User: My target is the phosphatase-like domain of a beta-lactamase hydrolase-like protein from Azospirillum, and my binder is a nanobody.

Target: MPTLSQIADGVYAAGQLHDEDLAELARQGVKVIVNNRPDGEEPGQPTAGHAAEVAAKHGMAYHYIPVGREGPTEQAVDQMAAVLKDAQGPLVAHCRSGARSTNIYQMARARLAGAR

Starting nanobody: QVQLVESGGGLVQPGGSLRLSCAASGSTISGKVIGWYRQAPGKQRELVAHILNPAFSNYADSVKGRFTISRDNAKNTVYLQMNSLKPEDTAVYYCNEILQFTISGSGLTPLGSGSWGQGTQVTVSS

Computed backbone of the complex, before any changes:
Amino acid sequence: MPTLSQIADGVYAAGQLHDEDLAELARQGVKVIVNNRPDGEEPGQPTAGHAAEVAAKHGMAYHYIPVGREGPTEQAVDQMAAVLKDAQGPLVAHCRSGARSTNIYQMARARLAGAR
Amino acid sequence: QVQLVESGGGLVQPGGSLRLSCAASGSTISGKVIGWYRQAPGKQRELVAHILNPAFSNYADSVKGRFTISRDNAKNTVYLQMNSLKPEDTAVYYCNEILQFTISGSGLTPLGSGSWGQGTQVTVSS
């Protein structure tokens, strides 16, 4: 079971999520899932496509914004910023451990604040 | 650092009501997840309610339907309204920030929290 850490008001970072985790997050009132983990990092890793179907089944919005080990691209930061701007409730961003999700969140939040 | 002070406990008869307050100082509760816990004599501290921001709440099965957690950001305070109190609700009640947690089919389990206060005693007795 993954550990969730609050990184901002209504925003949490987590490690890898599986089907039962997504179901429980929906039950707890989470509205948005962001997957920052590229497909194929580990054997048995749920694909973004499968996780998107599970999230939809439970009424959560799902965004696949992969961040590789080289860090987030400008496009990924822009996509993350757009998601944060439009989010309609609690959001969980995940990767393998939550570290990449935390980093792209901080960069996206800075983009929204207009800092350069 | 945020400091949380519990108040509102007391002696009440079965079926009665109490409202507990969790007053914050040092920083705002806005944007923080706050949980109410209780510890009965000889038992481990357990989470009884929490608010997942924004404004979603959840409850332990033993209190669901009887307890209501709420927050007033203007007063920097979280409340626990306790109705239909039973002798088994007797405990010291604490509030704390929930910084880390795990999820399972049985709900949210807190892992990391802030510092514990003194709590407020609730006694339900005839």

Where is the site?

Expert: It covers the target's N-terminal strand, T3 to Q6, the nearby D9, G10 and Y12, and a helix running through E24, L25 and Q28, with loop residues G29, V30 and P90 alongside. Numbering is sequential along each chain, not an antibody scheme. All structures and effects here are computed predictions, plausible but unverified by measurement. Each candidate is compared with the reference, the best design so far.

User: Does L108V improve or worsen binding?

Expert: It is predicted to worsen it. The binder's L108, in CDR3, only grazes target E24 and Q28. The shorter valine yields no reliable pose, and such light contacts do not explain why. Leucine stays.

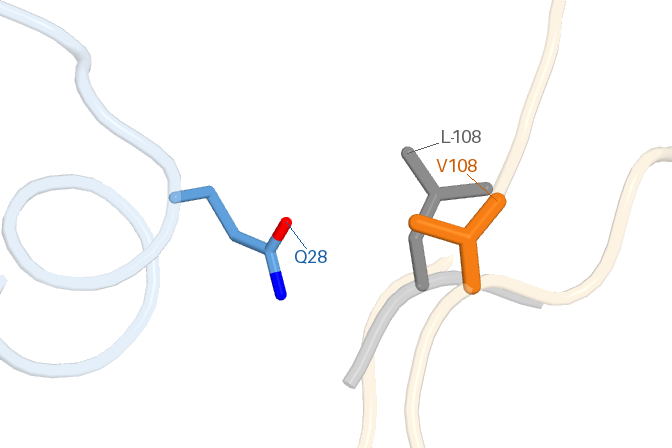
L108V near target Q28, with the old side chain gray, the new one orange and target residues blue. Only one of the repeated predictions is pictured each time, with dashes for its possible hydrogen bonds; the text goes by what most predictions agree on, which may be fewer bonds.

User: For G107L, which way does binding move, if at all?

Expert: No real change is predicted. G107 brushes target E24, R27 and Q28, while leucine brushes only Q28. Elsewhere the binder gains hydrogen bonds to target M1 and Q28 but loses packing on T3 and L25, perhaps an even trade. Glycine stays.

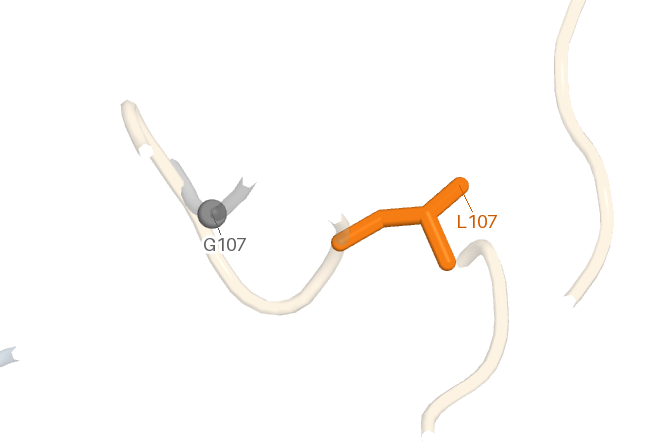
G107L, with the old binder laid onto the new pose and no target residue close enough to draw.

User: Does G31W make this a weaker binder?

Expert: Yes, weaker in the prediction. The backbone of G31, in CDR1, hydrogen-bonds to target Q6. With tryptophan the binder cannot be placed confidently, possibly because the large ring has no room. The mutation is dropped.

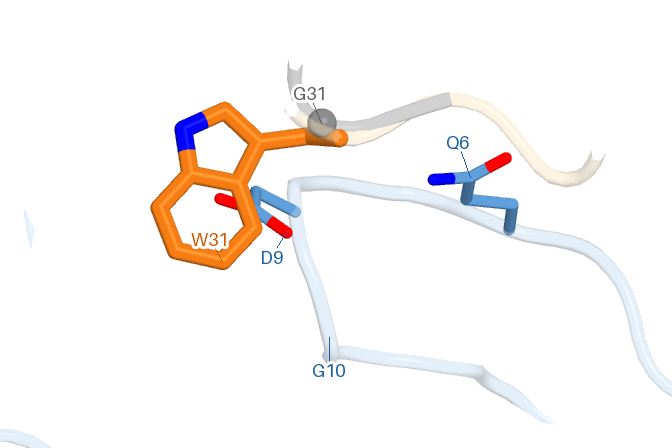
G31W laid onto the earlier pose, beside target Q6, D9 and G10.

User: Can you tell me whether L52F helps or hurts?

Expert: It improves predicted binding. L52, in CDR2, rests against target Y12 and Q28. Phenylalanine keeps both and also reaches V30 and P90, so its ring probably fills this largely hydrophobic patch more completely. This candidate becomes the reference.

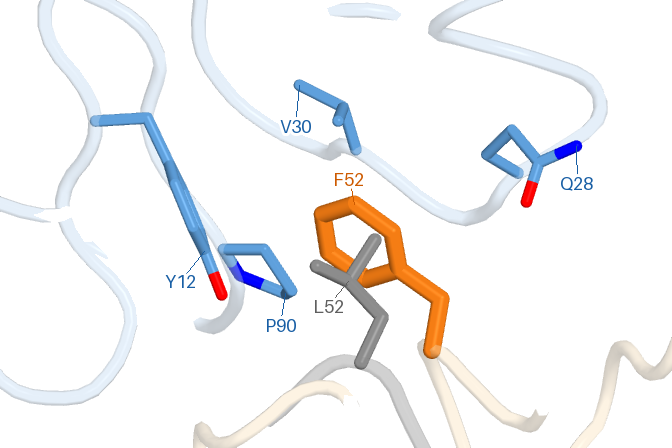
L52F among target Y12, Q28, V30 and P90.

User: What direction does G31A/F52Y/F56W take?

Expert: Predicted binding falls sharply. In the reference, G31 makes a backbone hydrogen bond with target G10, F52 occupies its patch, and F56 lies against target Q28 and G29. All three grow, and no dependable pose results. Crowding is plausible, but no single mutation can be blamed. None is kept.

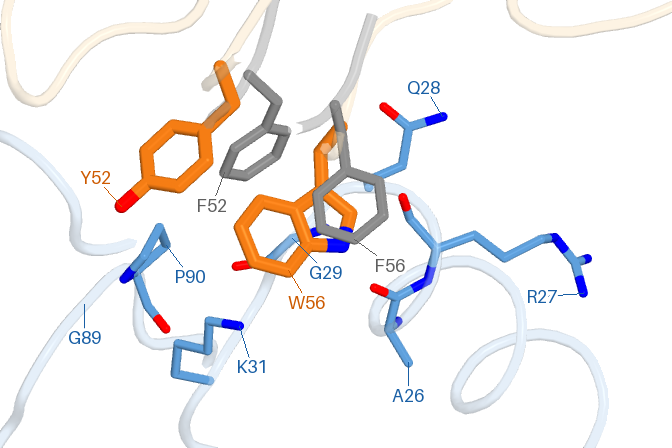
F52Y/F56W laid onto the earlier pose, near target R27, Q28, G29 and P90.

User: Does N53T/T102I/I103R weaken binding?

Expert: Yes, it is predicted to be far weaker, with no trustworthy pose. In the reference, N53 skims target Q28, G29 and P90, and T102 leans on target T3. I103 forms a backbone hydrogen bond with target P2 and nestles against L4, E24 and L25. A charged arginine may suit those leucines poorly, though its effect is not isolated. The reference stands.

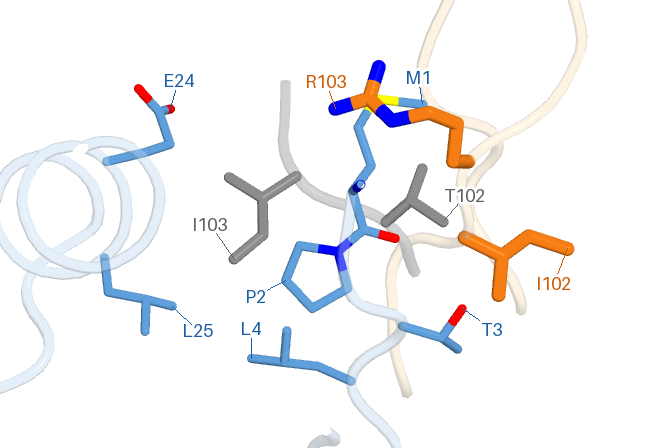
T102I/I103R laid onto the earlier pose, near target P2, T3, L4, E24 and L25.

User: Is binding better or worse with S30N/V33W/F52Y?

Expert: Neither; the prediction looks neutral. Position 30 grazes target D9 either way. V33 touches target Y12, whereas tryptophan also covers Q28, V30 and P90, the patch F52 holds in the reference. Y52 sits against target G10 and P90 instead, and the binder's I98 backbone gains a hydrogen bond to target Y12. One ring appears to stand in for another, and the reference is unchanged.

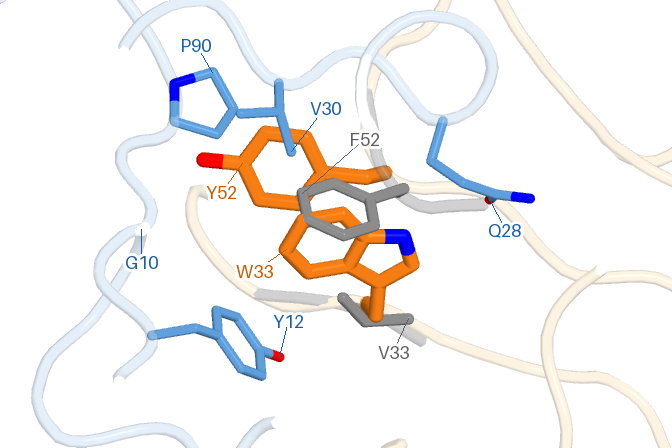
V33W/F52Y with target G10, Y12, Q28, V30 and P90.

User: For H50R/F56Y/S104A, indicate the direction of any change.

Expert: Downward: predicted binding deteriorates. In the reference, H50 hydrogen-bonds to target Q28, F56 covers target Q28 and G29, and S104 touches target M1. Larger side chains might crowd the end of the target helix, but without a reliable pose the cause stays uncertain. All three are dropped.

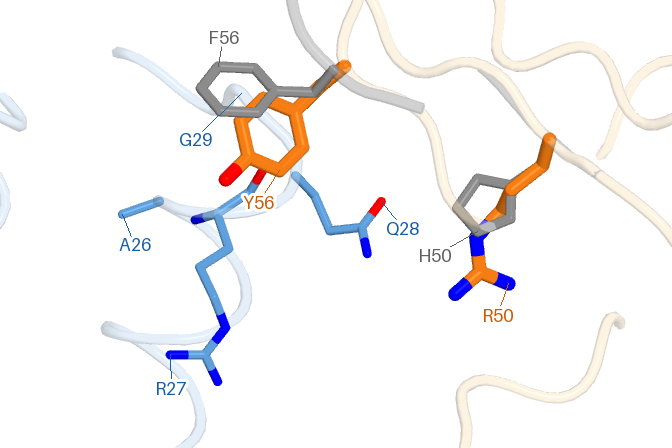
H50R/F56Y laid onto the earlier pose, beside target A26 to G29.

User: Does N53S/F56S/T102S make the nanobody a weaker binder?

Expert: No, it is predicted to be a far stronger one. Where N53 only skims the surface, S53 hydrogen-bonds to the backbone of target Q28. S56 gives up phenylalanine's contact with target G29, but still touches Q28 and now hydrogen-bonds to it. S102 loses threonine's packing on target T3 and just brushes M1 and P2. Small hydroxyl side chains seem to suit the polar groups at the helix end, although the credit belongs to the three mutations together. This is the new reference.

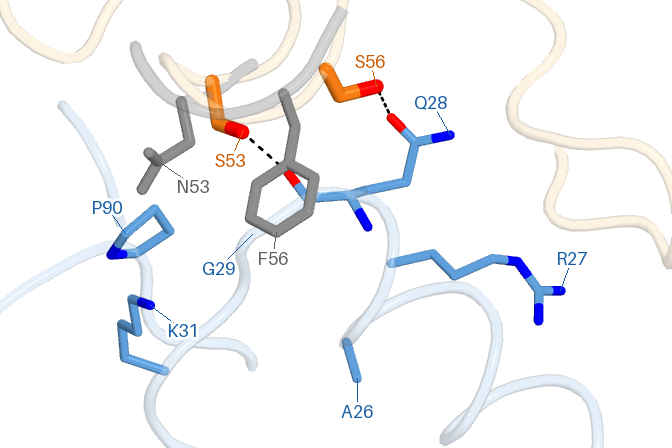
N53S/F56S near target R27, Q28, G29 and P90.

User: Does S56D/N58Q/G105T improve or worsen binding?

Expert: It worsens computed binding. D56 touches target Q28 and G29 but lacks serine's hydrogen bond, and the bonds from S53 to target Q28 and from G31 to target Q6 also go. Q58 sits closer against target Q28, while position 105 stays peripheral. Added packing, including F101 on target Y12, apparently does not make up for the lost bonds. The reference holds.

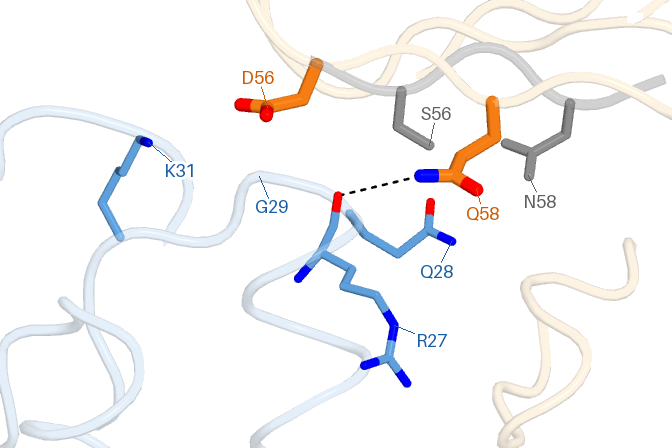
S56D/N58Q beside target R27, Q28, G29 and K31.

User: Which way does F52D move it?

Expert: Steeply downward, by prediction. F52 now lies against target L4, Y12, Q28 and V30, and aspartate gives no credible pose. Losing the ring and putting a charge in a mostly nonpolar patch probably both cost binding, consistent with the gain from L52F. Phenylalanine stays.

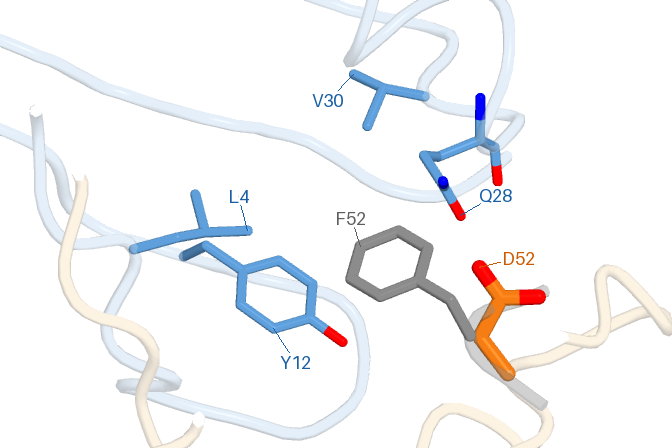
F52D laid onto the earlier pose, among target L4, Y12, Q28 and V30.

User: Is G31L/A55W/F101Y a weaker binder?

Expert: Yes, it is expected to be much weaker. L31 keeps the backbone bond with target G10 and presses on D9 and G10, but loses glycine's bond to target Q6. A55 grazes target R27 and G29, whereas tryptophan finds no lasting contact. Y101 retains phenylalanine's backbone bond and packing with target L4. The lost bond may contribute, but the effects cannot be separated. Nothing carries forward.

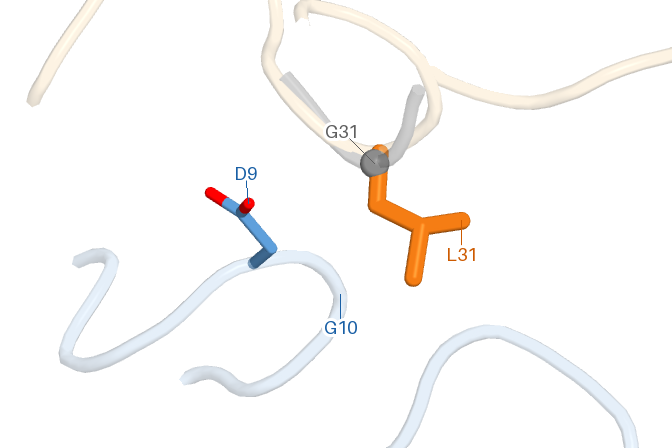
G31L beside target D9 and G10.

User: Can you tell me whether S102F improves or worsens binding?

Expert: It greatly worsens predicted binding. Serine only brushes target M1 and P2, while phenylalanine settles on M1. Farther away, the binder loses K32's packing on target D9, F52's on target L4, and S53's hydrogen bond to target Q28. New contacts form with target Y12, P90 and the Q28 backbone, so the ring may shift the whole binder unfavorably, though the contacts do not clearly explain so large a drop. Serine stays.

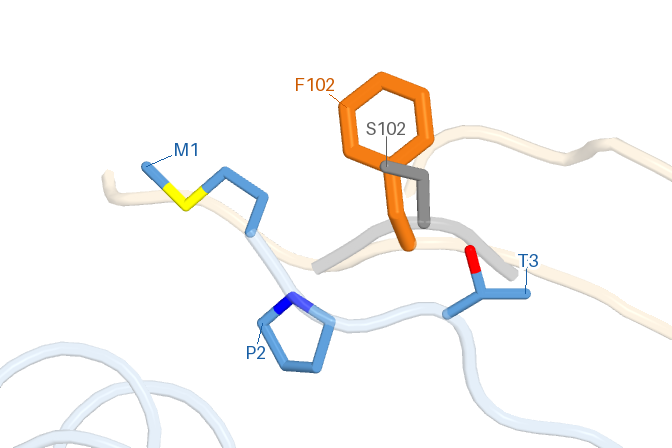
S102F beside target M1, P2 and T3.

User: For G31T/S102I/S104Y, what is the direction of any change?

Expert: Downward: modelled binding deteriorates. T31 touches and hydrogen-bonds to target D9, but loses glycine's backbone bonds to target Q6 and G10. I102 moves onto target M1, Y104 touches M1 as serine does, and the G107 backbone gains a bond to target E24. The trade at position 31 may be a poor one, though it is not isolated. The reference is retained.

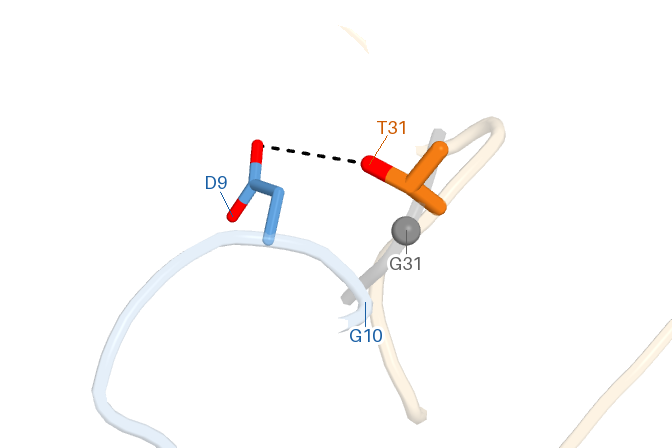
G31T beside target D9 and G10.

User: Does L99R weaken binding?

Expert: No, it is predicted to strengthen it. L99, in CDR3, pairs backbone to backbone with target Q6. Arginine keeps that pairing and adds a side-chain hydrogen bond to Q6, which likely explains the gain, since leucine's side chain has no donor. This candidate becomes the reference.

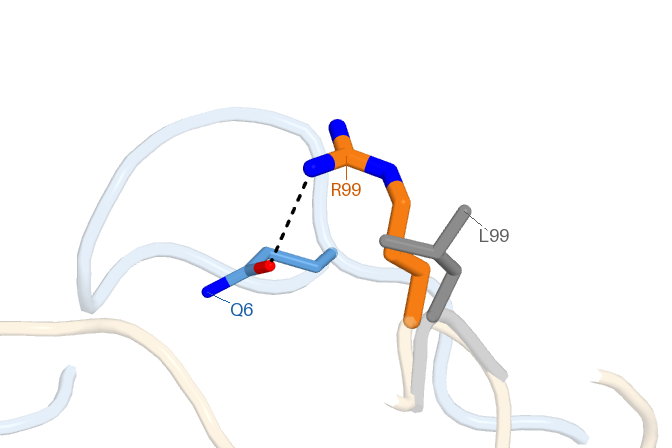
L99R beside target Q6.

User: Which design is best overall?

Expert: The one carrying L52F/N53S/F56S/L99R/T102S. It is predicted to bind far better than the start, with a confidently modelled interface.

Final nanobody: QVQLVESGGGLVQPGGSLRLSCAASGSTISGKVIGWYRQAPGKQRELVAHIFSPASSNYADSVKGRFTISRDNAKNTVYLQMNSLKPEDTAVYYCNEIRQFSISGSGLTPLGSGSWGQGTQVTVSS

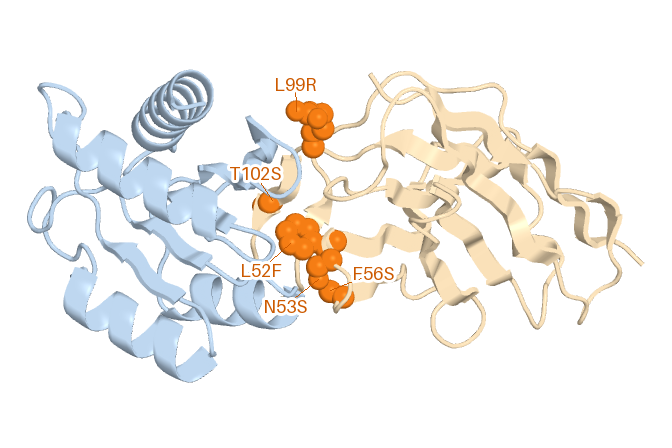
The final complex, with the target pale blue, the binder pale orange and side chains that differ from the start as orange spheres.

User: What does this target want from a binder?

Expert: The predictions favor a CDR3 that runs along the target's N-terminal strand, with the backbones of R99, F101 and I103 bonded to target Q6, L4 and P2. Position 99 benefits from a long hydrogen-bond donor, while hydrophobic F101 and I103 cover target L4, with I103 also reaching L25.

In CDR2, they favor a nonpolar aromatic at 52 against target L4, Y12 and V30, and small neutral hydroxyls at 53 and 56 that join N58 in bonding to target Q28. The evidence for those serines comes as a set with S102.

They argue against aspartate at 52, a bulky ring at 102 and shortening L108 to valine. They also favor keeping glycine at 31, its backbone close to target Q6 and G10: every candidate replacing it fares worse, though only tryptophan appears alone.